# Editing a minibinder against a Trm112p-like protein

Our target was a Trm112p-like protein from Sar.

Target sequence: MRLLTHNLLMCNRKQCTGGFPLRIVLDTDIDKDAQSVEESEFRPEFIQHLLPKLDWEALYKTAQELNLSPGVPPSYSEEDKKDENFLRAVHDVVMDVHILEGKLVCPNCNREYPVSKGIPNMLLTNDEV

Starting minibinder: NEYYFFVGQLPPERLPLALDVYADLDRPELKRAAEEALEKDGGRYSEEKRQIIRDLIEKIDRQ

Here is the predicted structure of the unmutated complex.
Amino acid sequence: MRLLTHNLLMCNRKQCTGGFPLRIVLDTDIDKDAQSVEESEFRPEFIQHLLPKLDWEALYKTAQELNLSPGVPPSYSEEDKKDENFLRAVHDVVMDVHILEGKLVCPNCNREYPVSKGIPNMLLTNDEV
Amino acid sequence: NEYYFFVGQLPPERLPLALDVYADLDRPELKRAAEEALEKDGGRYSEEKRQIIRDLIEKIDRQ
Repeated sequence: MRLLTHNLLMCNRKQCTGGFPLRIVLDTDIDKDAQSVEESEFRPEFIQHLLPKLDWEALYKTAQELNLSPGVPPSYSEEDKKDENFLRAVHDVVMDVHILEGKLVCPNCNREYPVSKGIPNMLLTNDEV
Repeated sequence: NEYYFFVGQLPPERLPLALDVYADLDRPELKRAAEEALEKDGGRYSEEKRQIIRDLIEKIDRQ
């Protein structure tokens, strides 16, 4: 799961209002990293158009929790949107950082959504619908 | 493929934004994922969610 995708996910339970951002809990029982970097093509125009679509506060908090803070400042300016170094730093975090094994936890209702092999499972059970 | 899981599992209030983001990323892959999500998991979705996904596919086909 890219961090871009994480910024778009929220709690799926009907009774939960605004369960966002979901807290990332990495699986510590794995010998392999539960988080990886997978390089992808840098597209500066895509990153520029993406910036206003991101919840920046949620991305900043998530990046701090994952020790990625140098790439994601607490805020950015109109000048930063034109800075290729800033756009590359954003790309390296949102596009190239992947969560592979763990869970996403709703901050409001504590519902846990597993992440396995880089794929989140946001589907509810029959008891929850 | 990760796209079809994400398209199918987002709530209706987030789905339009996510589809807009992923259409800018890889439009052909998003279409394929959206079609696969409706085929495999469409019975689990609300009609609102299914309509949002169908509208995306039509939008891509017009481009």

Every structure here was computed, and every binding outcome was judged from those predicted interfaces, with nothing measured.

## The first two helices and their connecting loop

Let's begin with F6S+D24Y, which came out far behind in the prediction against the starting minibinder, our reference. Binder Phe6 had rested against target Thr5 and Pro120. Binder Asp24 had touched target Phe46, formed a salt bridge with Lys53 and made a backbone hydrogen bond to Arg43. The new design could not be placed reliably, so its contacts offered no explanation.

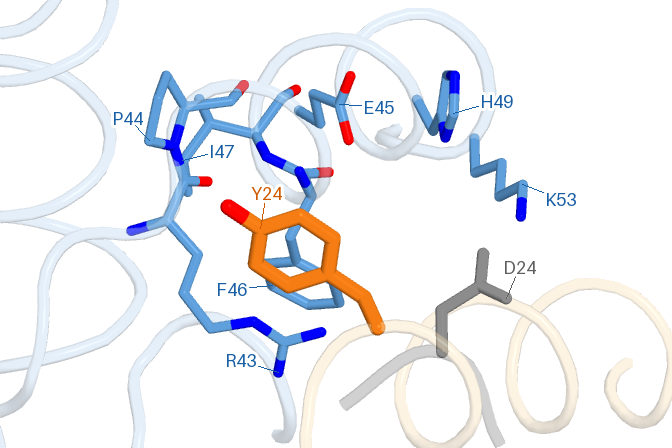
D24Y laid onto the reference pose, with the old side chain gray, the new one orange, and target residues including Arg43, Phe46 and Lys53 blue. The close-ups each come from a single predicted structure, whose polar contacts are dashed; some don't hold up in repeat predictions, and the text doesn't count them.

With F5E+R14K, predicted affinity decreased. Binder Glu5 still touched target Ile119, though it put a charge against a hydrophobic side chain. Binder Lys14 kept contact with target Met10, but lost arginine's packing against Leu8 and its hydrogen bonds to the Asn7 and Leu8 backbone. Either edit could have been responsible.

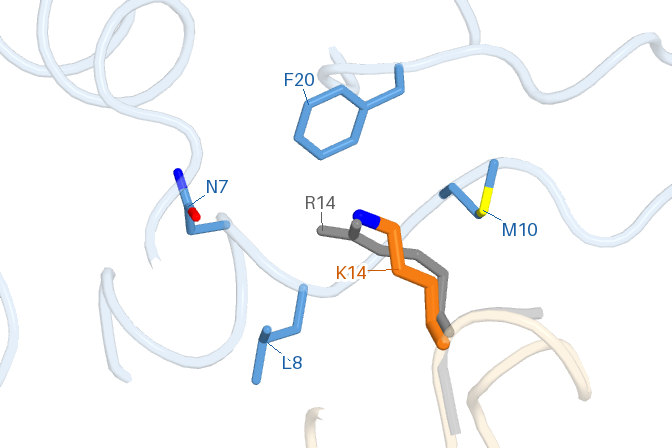
R14K beside target Asn7, Leu8, Met10 and Phe20.

Next came Q9R+L17Y, predicted to bind far more weakly. Binder Gln9 had lain along target Asn121, Met122 and Leu123, with hydrogen bonds to Asn12 and the Met122 backbone, while binder Leu17 had met target Leu8 and Lys53. Larger side chains may have fitted poorly, but there was no dependable pose to check.

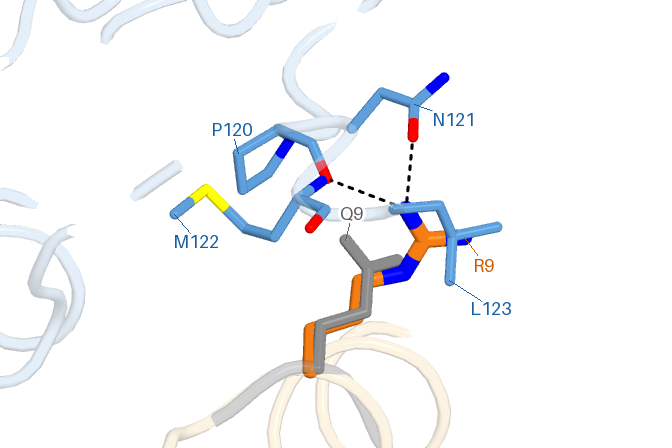
Q9R with the target stretch from Pro120 to Leu123.

F6G+D24Y was predicted to diminish binding sharply, and the binder's placement was uncertain. Glycine removed the ring that had covered target Thr5 and Pro120, and tyrosine removed the charge paired with target Lys53. Notice that this design shared D24Y with the first, so we could not separate lost packing at position 6 from added bulk at 24.

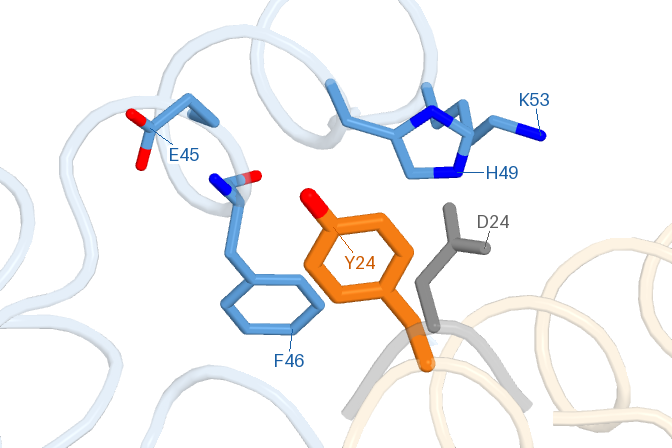
D24Y near target Glu45, Phe46, His49 and Lys53.

The design carrying E13I+D24N came out behind in the prediction. Binder position 13 only grazed target Met10, before and after. Binder Asn24 stayed against target Phe46 and found a hydrogen bond to His49, but gave up the links to Lys53 and Arg43. Binder Phe6 also shifted from target Pro120 to Leu8, so the cost may have been spread across the interface.

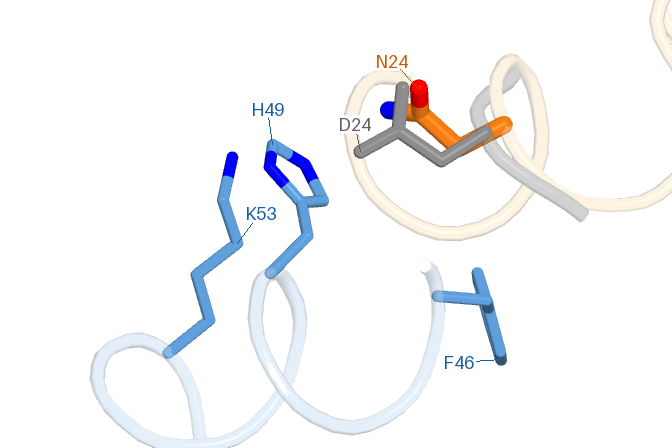
D24N among target Phe46, His49 and Lys53.

For F5L+L25H, the prediction was weaker binding. Both positions kept their target partners: Ile119 for position 5, and Arg43, Phe46 and Met95 for position 25. Histidine's polar ring may have suited that largely hydrophobic patch less well. Contacts also disappeared elsewhere, between binder Phe6, Arg14 and Asp24 and target Pro120, Leu8 and Arg43, respectively.

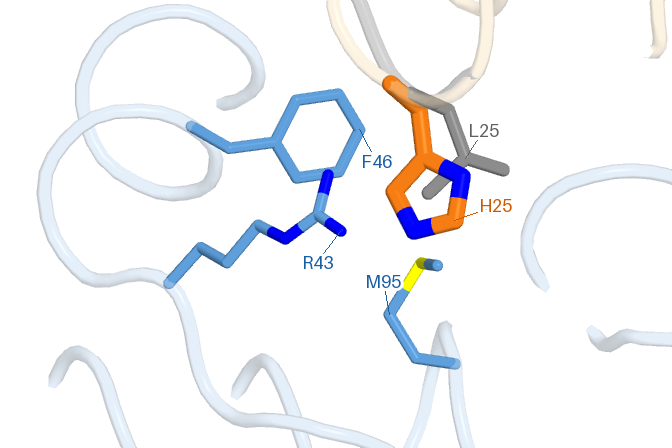
L25H with target Arg43, Phe46 and Met95.

## Around target Thr5, Phe46 and Lys53

What about F5M+F6Y? Predicted affinity was essentially unchanged, and the starting design remained the reference. Binder Met5 kept target Ile119 and reached Pro120, while binder Tyr6 let go of Pro120 and added a hydrogen bond to target Thr5. Binder Gln9 lost its packing against target Asn121. Perhaps the gains and losses simply balanced.

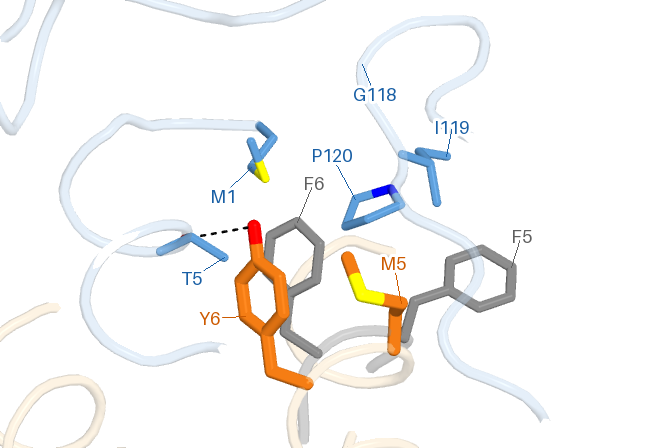
F5M+F6Y near target Thr5, Ile119 and Pro120.

D20E+Y22G came out about level in the prediction and was not kept. Binder Glu20 preserved the salt bridge to target Lys53 and added packing against it. Glycine at 22 gave up tyrosine's hydrogen bond to target Thr5 and its contact with Leu8. Losing a whole ring so cheaply suggested that it contributed little here, or that glutamate compensated.

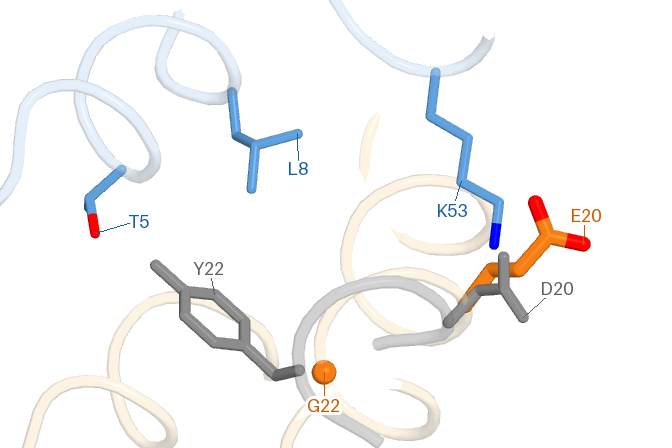
D20E+Y22G with target Thr5, Leu8 and Lys53.

With L25Y+P28L, predicted affinity increased, and both edits passed into a new reference. Binder Tyr25 retained leucine's contacts with target Phe46 and Met95 and its backbone hydrogen bond to Arg43, and now also packed against that arginine. An aromatic ring can offer a broad face to hydrophobic and arginine side chains alike.

Elsewhere, binder Tyr22 gained target Leu4, while binder Phe6 and Gln9 lost target Pro120 and Asn121, respectively. Position 28 had no consistent target contact in either form, but replacing proline could have steadied the binder's third helix, so neither edit earned sole credit.

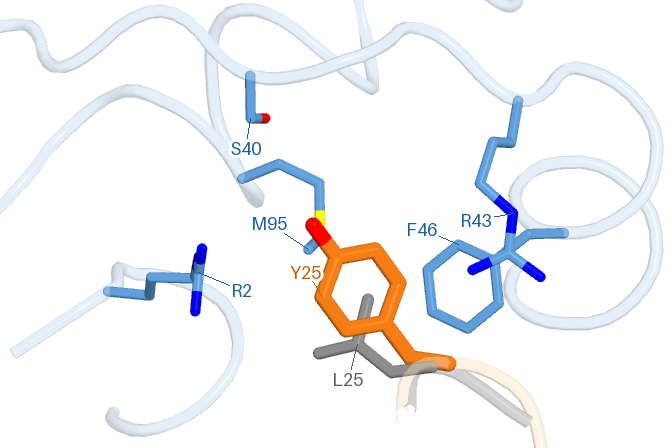
L25Y among target Arg2, Ser40, Arg43, Phe46 and Met95.

Against that reference, D20N+Y22F was predicted to bind more weakly. Binder Asn20 made a hydrogen bond to target Lys53 in place of the salt bridge. Binder Phe22 still met target Leu4 and Leu8, but lacked the hydroxyl that had bonded to Thr5. Since removing the tyrosine had been tolerated alongside an acidic residue 20, the missing charge seemed the likelier cause.

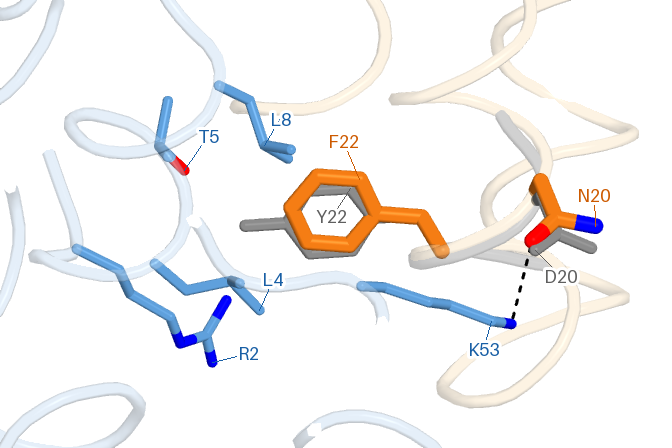
D20N+Y22F beside target Leu4, Thr5, Leu8 and Lys53.

## The binder loop and its flanking helices

F6E+Q9F brought a large decrease in predicted affinity, with no trustworthy model of the complex. A charge replaced the binder ring that had lain against target Thr5 and Leu8. At position 9, phenylalanine lacked the amide with which glutamine had bonded to the backbone of target Met122. Both were plausible mismatches.

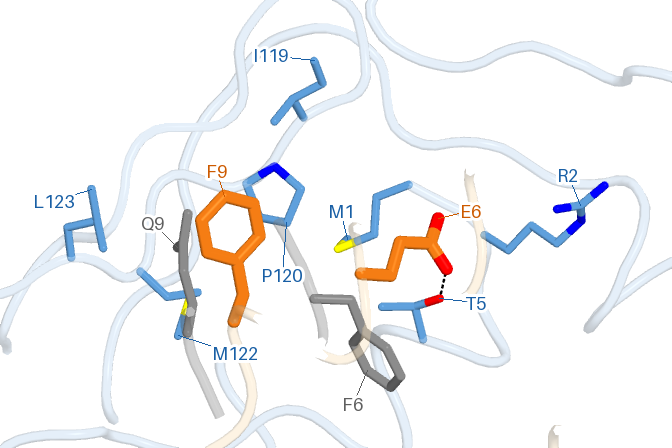
F6E+Q9F with target residues including Thr5, Pro120, Met122 and Leu123.

Now take E2Q+P11Y, which fell far behind in the prediction. Binder residue 2 exchanged a hydrogen bond to target Thr5 for packing against Ile119. Binder Tyr11 kept proline's contact with target Met10 and added Asn12. However, binder Leu10 lost target Leu9, and binder Arg14 lost its bond to the backbone of target Leu8. Proline may have held the loop in a shape that served its neighbours.

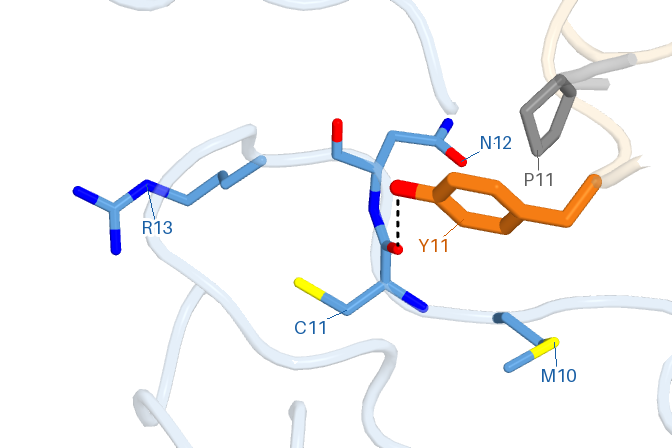
P11Y along target Met10, Cys11, Asn12 and Arg13.

R14M+V21P was predicted to diminish binding greatly, and no clear pose emerged. Methionine could not reproduce arginine's hydrogen bonds to the backbone of target Asn7 and Leu8. Binder Val21, meanwhile, had nestled among target Leu4, Leu8, Leu50 and Lys53. Proline there may well have distorted the second helix, although it was never tested alone.

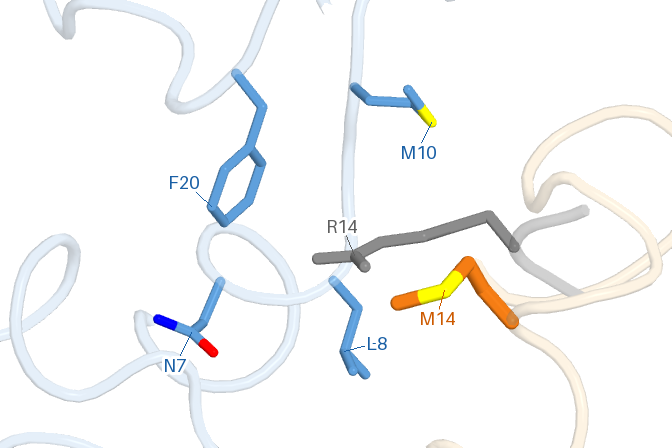
R14M laid onto the reference pose beside target Asn7, Leu8, Met10 and Phe20.

For P11L+Y22L, predicted affinity dropped steeply, and the binder had no convincing placement. Its Pro11 had touched target Met10, and its Tyr22 had engaged target Leu4, Thr5 and Leu8. Given the earlier tolerance of glycine at 22, suspicion fell more on the loss of the loop's proline.

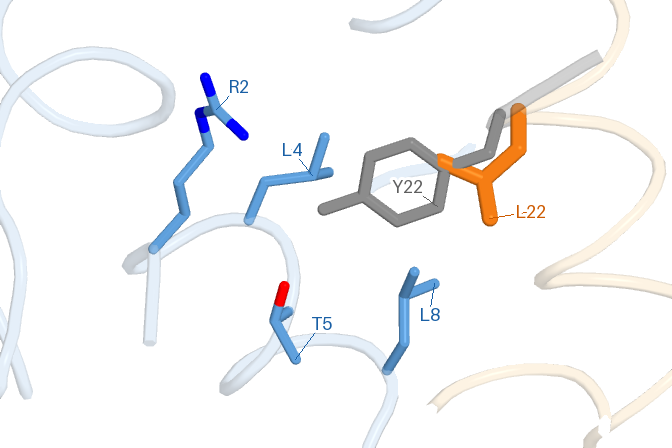
Y22L near target Arg2, Leu4, Thr5 and Leu8.

## Around target Leu8, Phe46 and Met122

A18V+D24G was predicted to bind far more tightly, and this design became the reference. Binder Val18 met target Leu8, as alanine had, but offered more hydrophobic surface. Binder Gly24 only brushed target Phe46, giving up aspartate's packing there and its backbone hydrogen bond to Arg43.

Changes reached well beyond the edits. Binder Glu2 gained packing against target Met1 and Thr5 and a bond to the Arg2 backbone. Binder Gln9 and Pro11 lost packing against target Met122 and Met10, respectively, and binder Arg14 lost its bond to target Asn7. More bulk at 18 and less at 24 may have let the binder settle differently, but the contacts alone did not explain so large a gain.

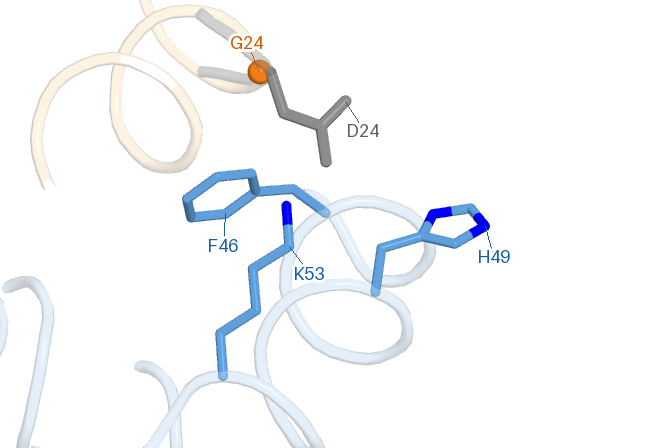
D24G beside target Phe46, His49 and Lys53.

Then F6L+R14L came out ahead in the prediction, and both edits joined the reference. Where binder Phe6 had by now only skimmed target Thr5, Leu6 sat against target Pro120. Binder Leu14 traded arginine's contact with target Met10 and bond to the Leu8 backbone for packing against Met122.

Binder Gln9 also gained target Ile119 and Asn121, along with a hydrogen bond between its own backbone and that of Met122. Binder Glu2 lost target Met1 and its bonds to Arg2 and Thr5. Together, the leucines seemed to favor the target's largely hydrophobic stretch from Ile119 to Leu123.

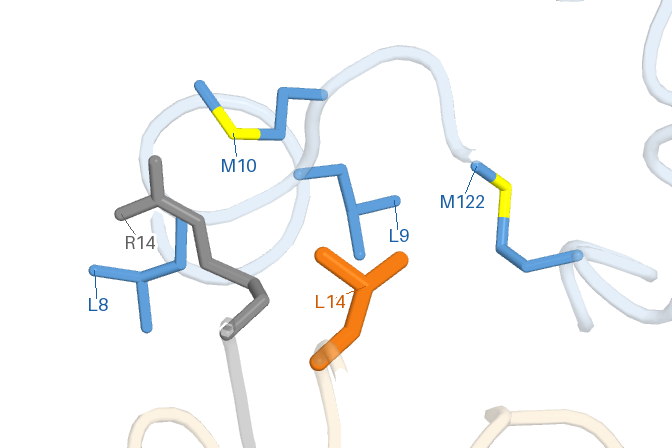
R14L among target Leu8, Leu9, Met10 and Met122.

With P11L+L14E, predicted binding was much weaker. In the reference, binder Pro11 had leaned on target Met122 and Leu123, and binder Leu14 had shared that methionine. The edits plausibly loosened the loop and brought a charge to a hydrophobic surface, though the modelled complex was too uncertain to show it.

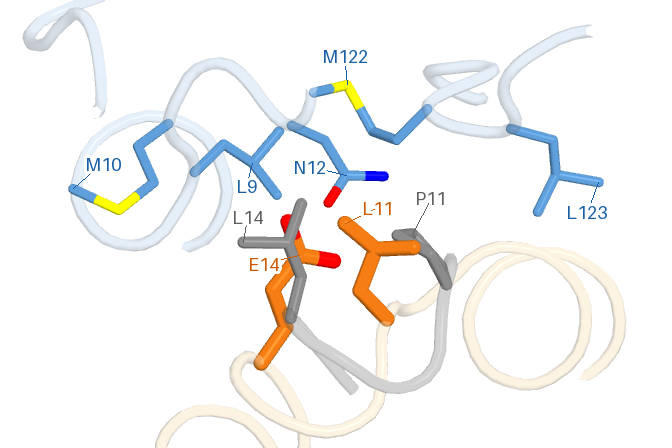
P11L+L14E laid onto the reference pose near target Met10, Met122 and Leu123.

E2Q+Q9K decreased predicted affinity by a wide margin and left the pose unresolved. Binder Glu2 had touched target Ile119, and binder Gln9 had fitted against target Ile119 and Asn121. Lysine could in principle have kept the backbone bond to target Met122, so its length or charge may have been the difficulty. We could not rule out E2Q, which had also appeared in an earlier large loss.

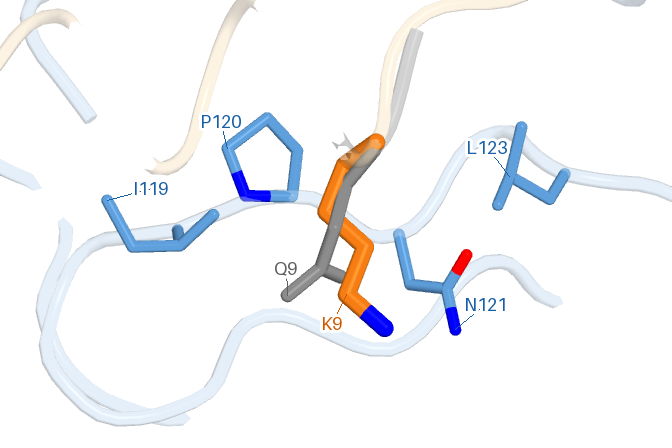
Q9K laid onto the reference pose beside target Ile119, Pro120, Asn121 and Leu123.

## The whole interface

The best design overall carried F6L+R14L+A18V+D24G+L25Y+P28L. It had a confidently modelled interface and was predicted to bind far more tightly than the starting minibinder.

Final sequence: NEYYFLVGQLPPELLPLVLDVYAGYDRLELKRAAEEALEKDGGRYSEEKRQIIRDLIEKIDRQ

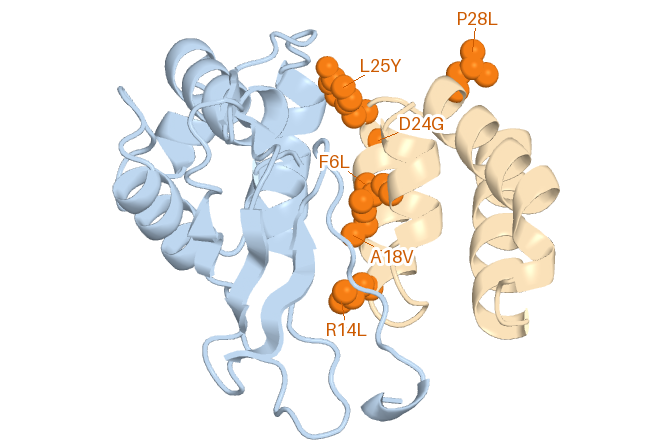
The final complex, with the target pale blue, the binder pale orange, and side chains that differ from the start as orange spheres.

So what did this target want? Because edits always came in pairs, the answer for any one position remained an inference. The predictions favored hydrophobic cover for target Ile119 to Leu123, supplied by binder Phe5, Leu6, Leu10, Pro11 and Leu14, with Gln9 pairing its backbone to target Met122.

Along the binder's second helix, they favored aliphatic Leu17, Val18 and Val21 around target Leu8, and an acidic residue at 20 facing target Lys53. Glycine at 24 did well in company with Val18, and aromatic Tyr25 suited target Glu41, Arg43, Phe46 and Met95. Binder Tyr22 bonded to target Thr5, although an early design managed without it.

The predictions disfavored every design that replaced binder Glu2, Gln9 or Pro11. They also argued against a tiny or charged residue at 6, glutamate at 14, loss of the charge at 20, proline at 21, tyrosine at 24 and histidine at 25. Above all, they favored well-fitted hydrophobic side chains around a preserved Gln9 and Pro11, even when some hydrogen bonds were given up along the way.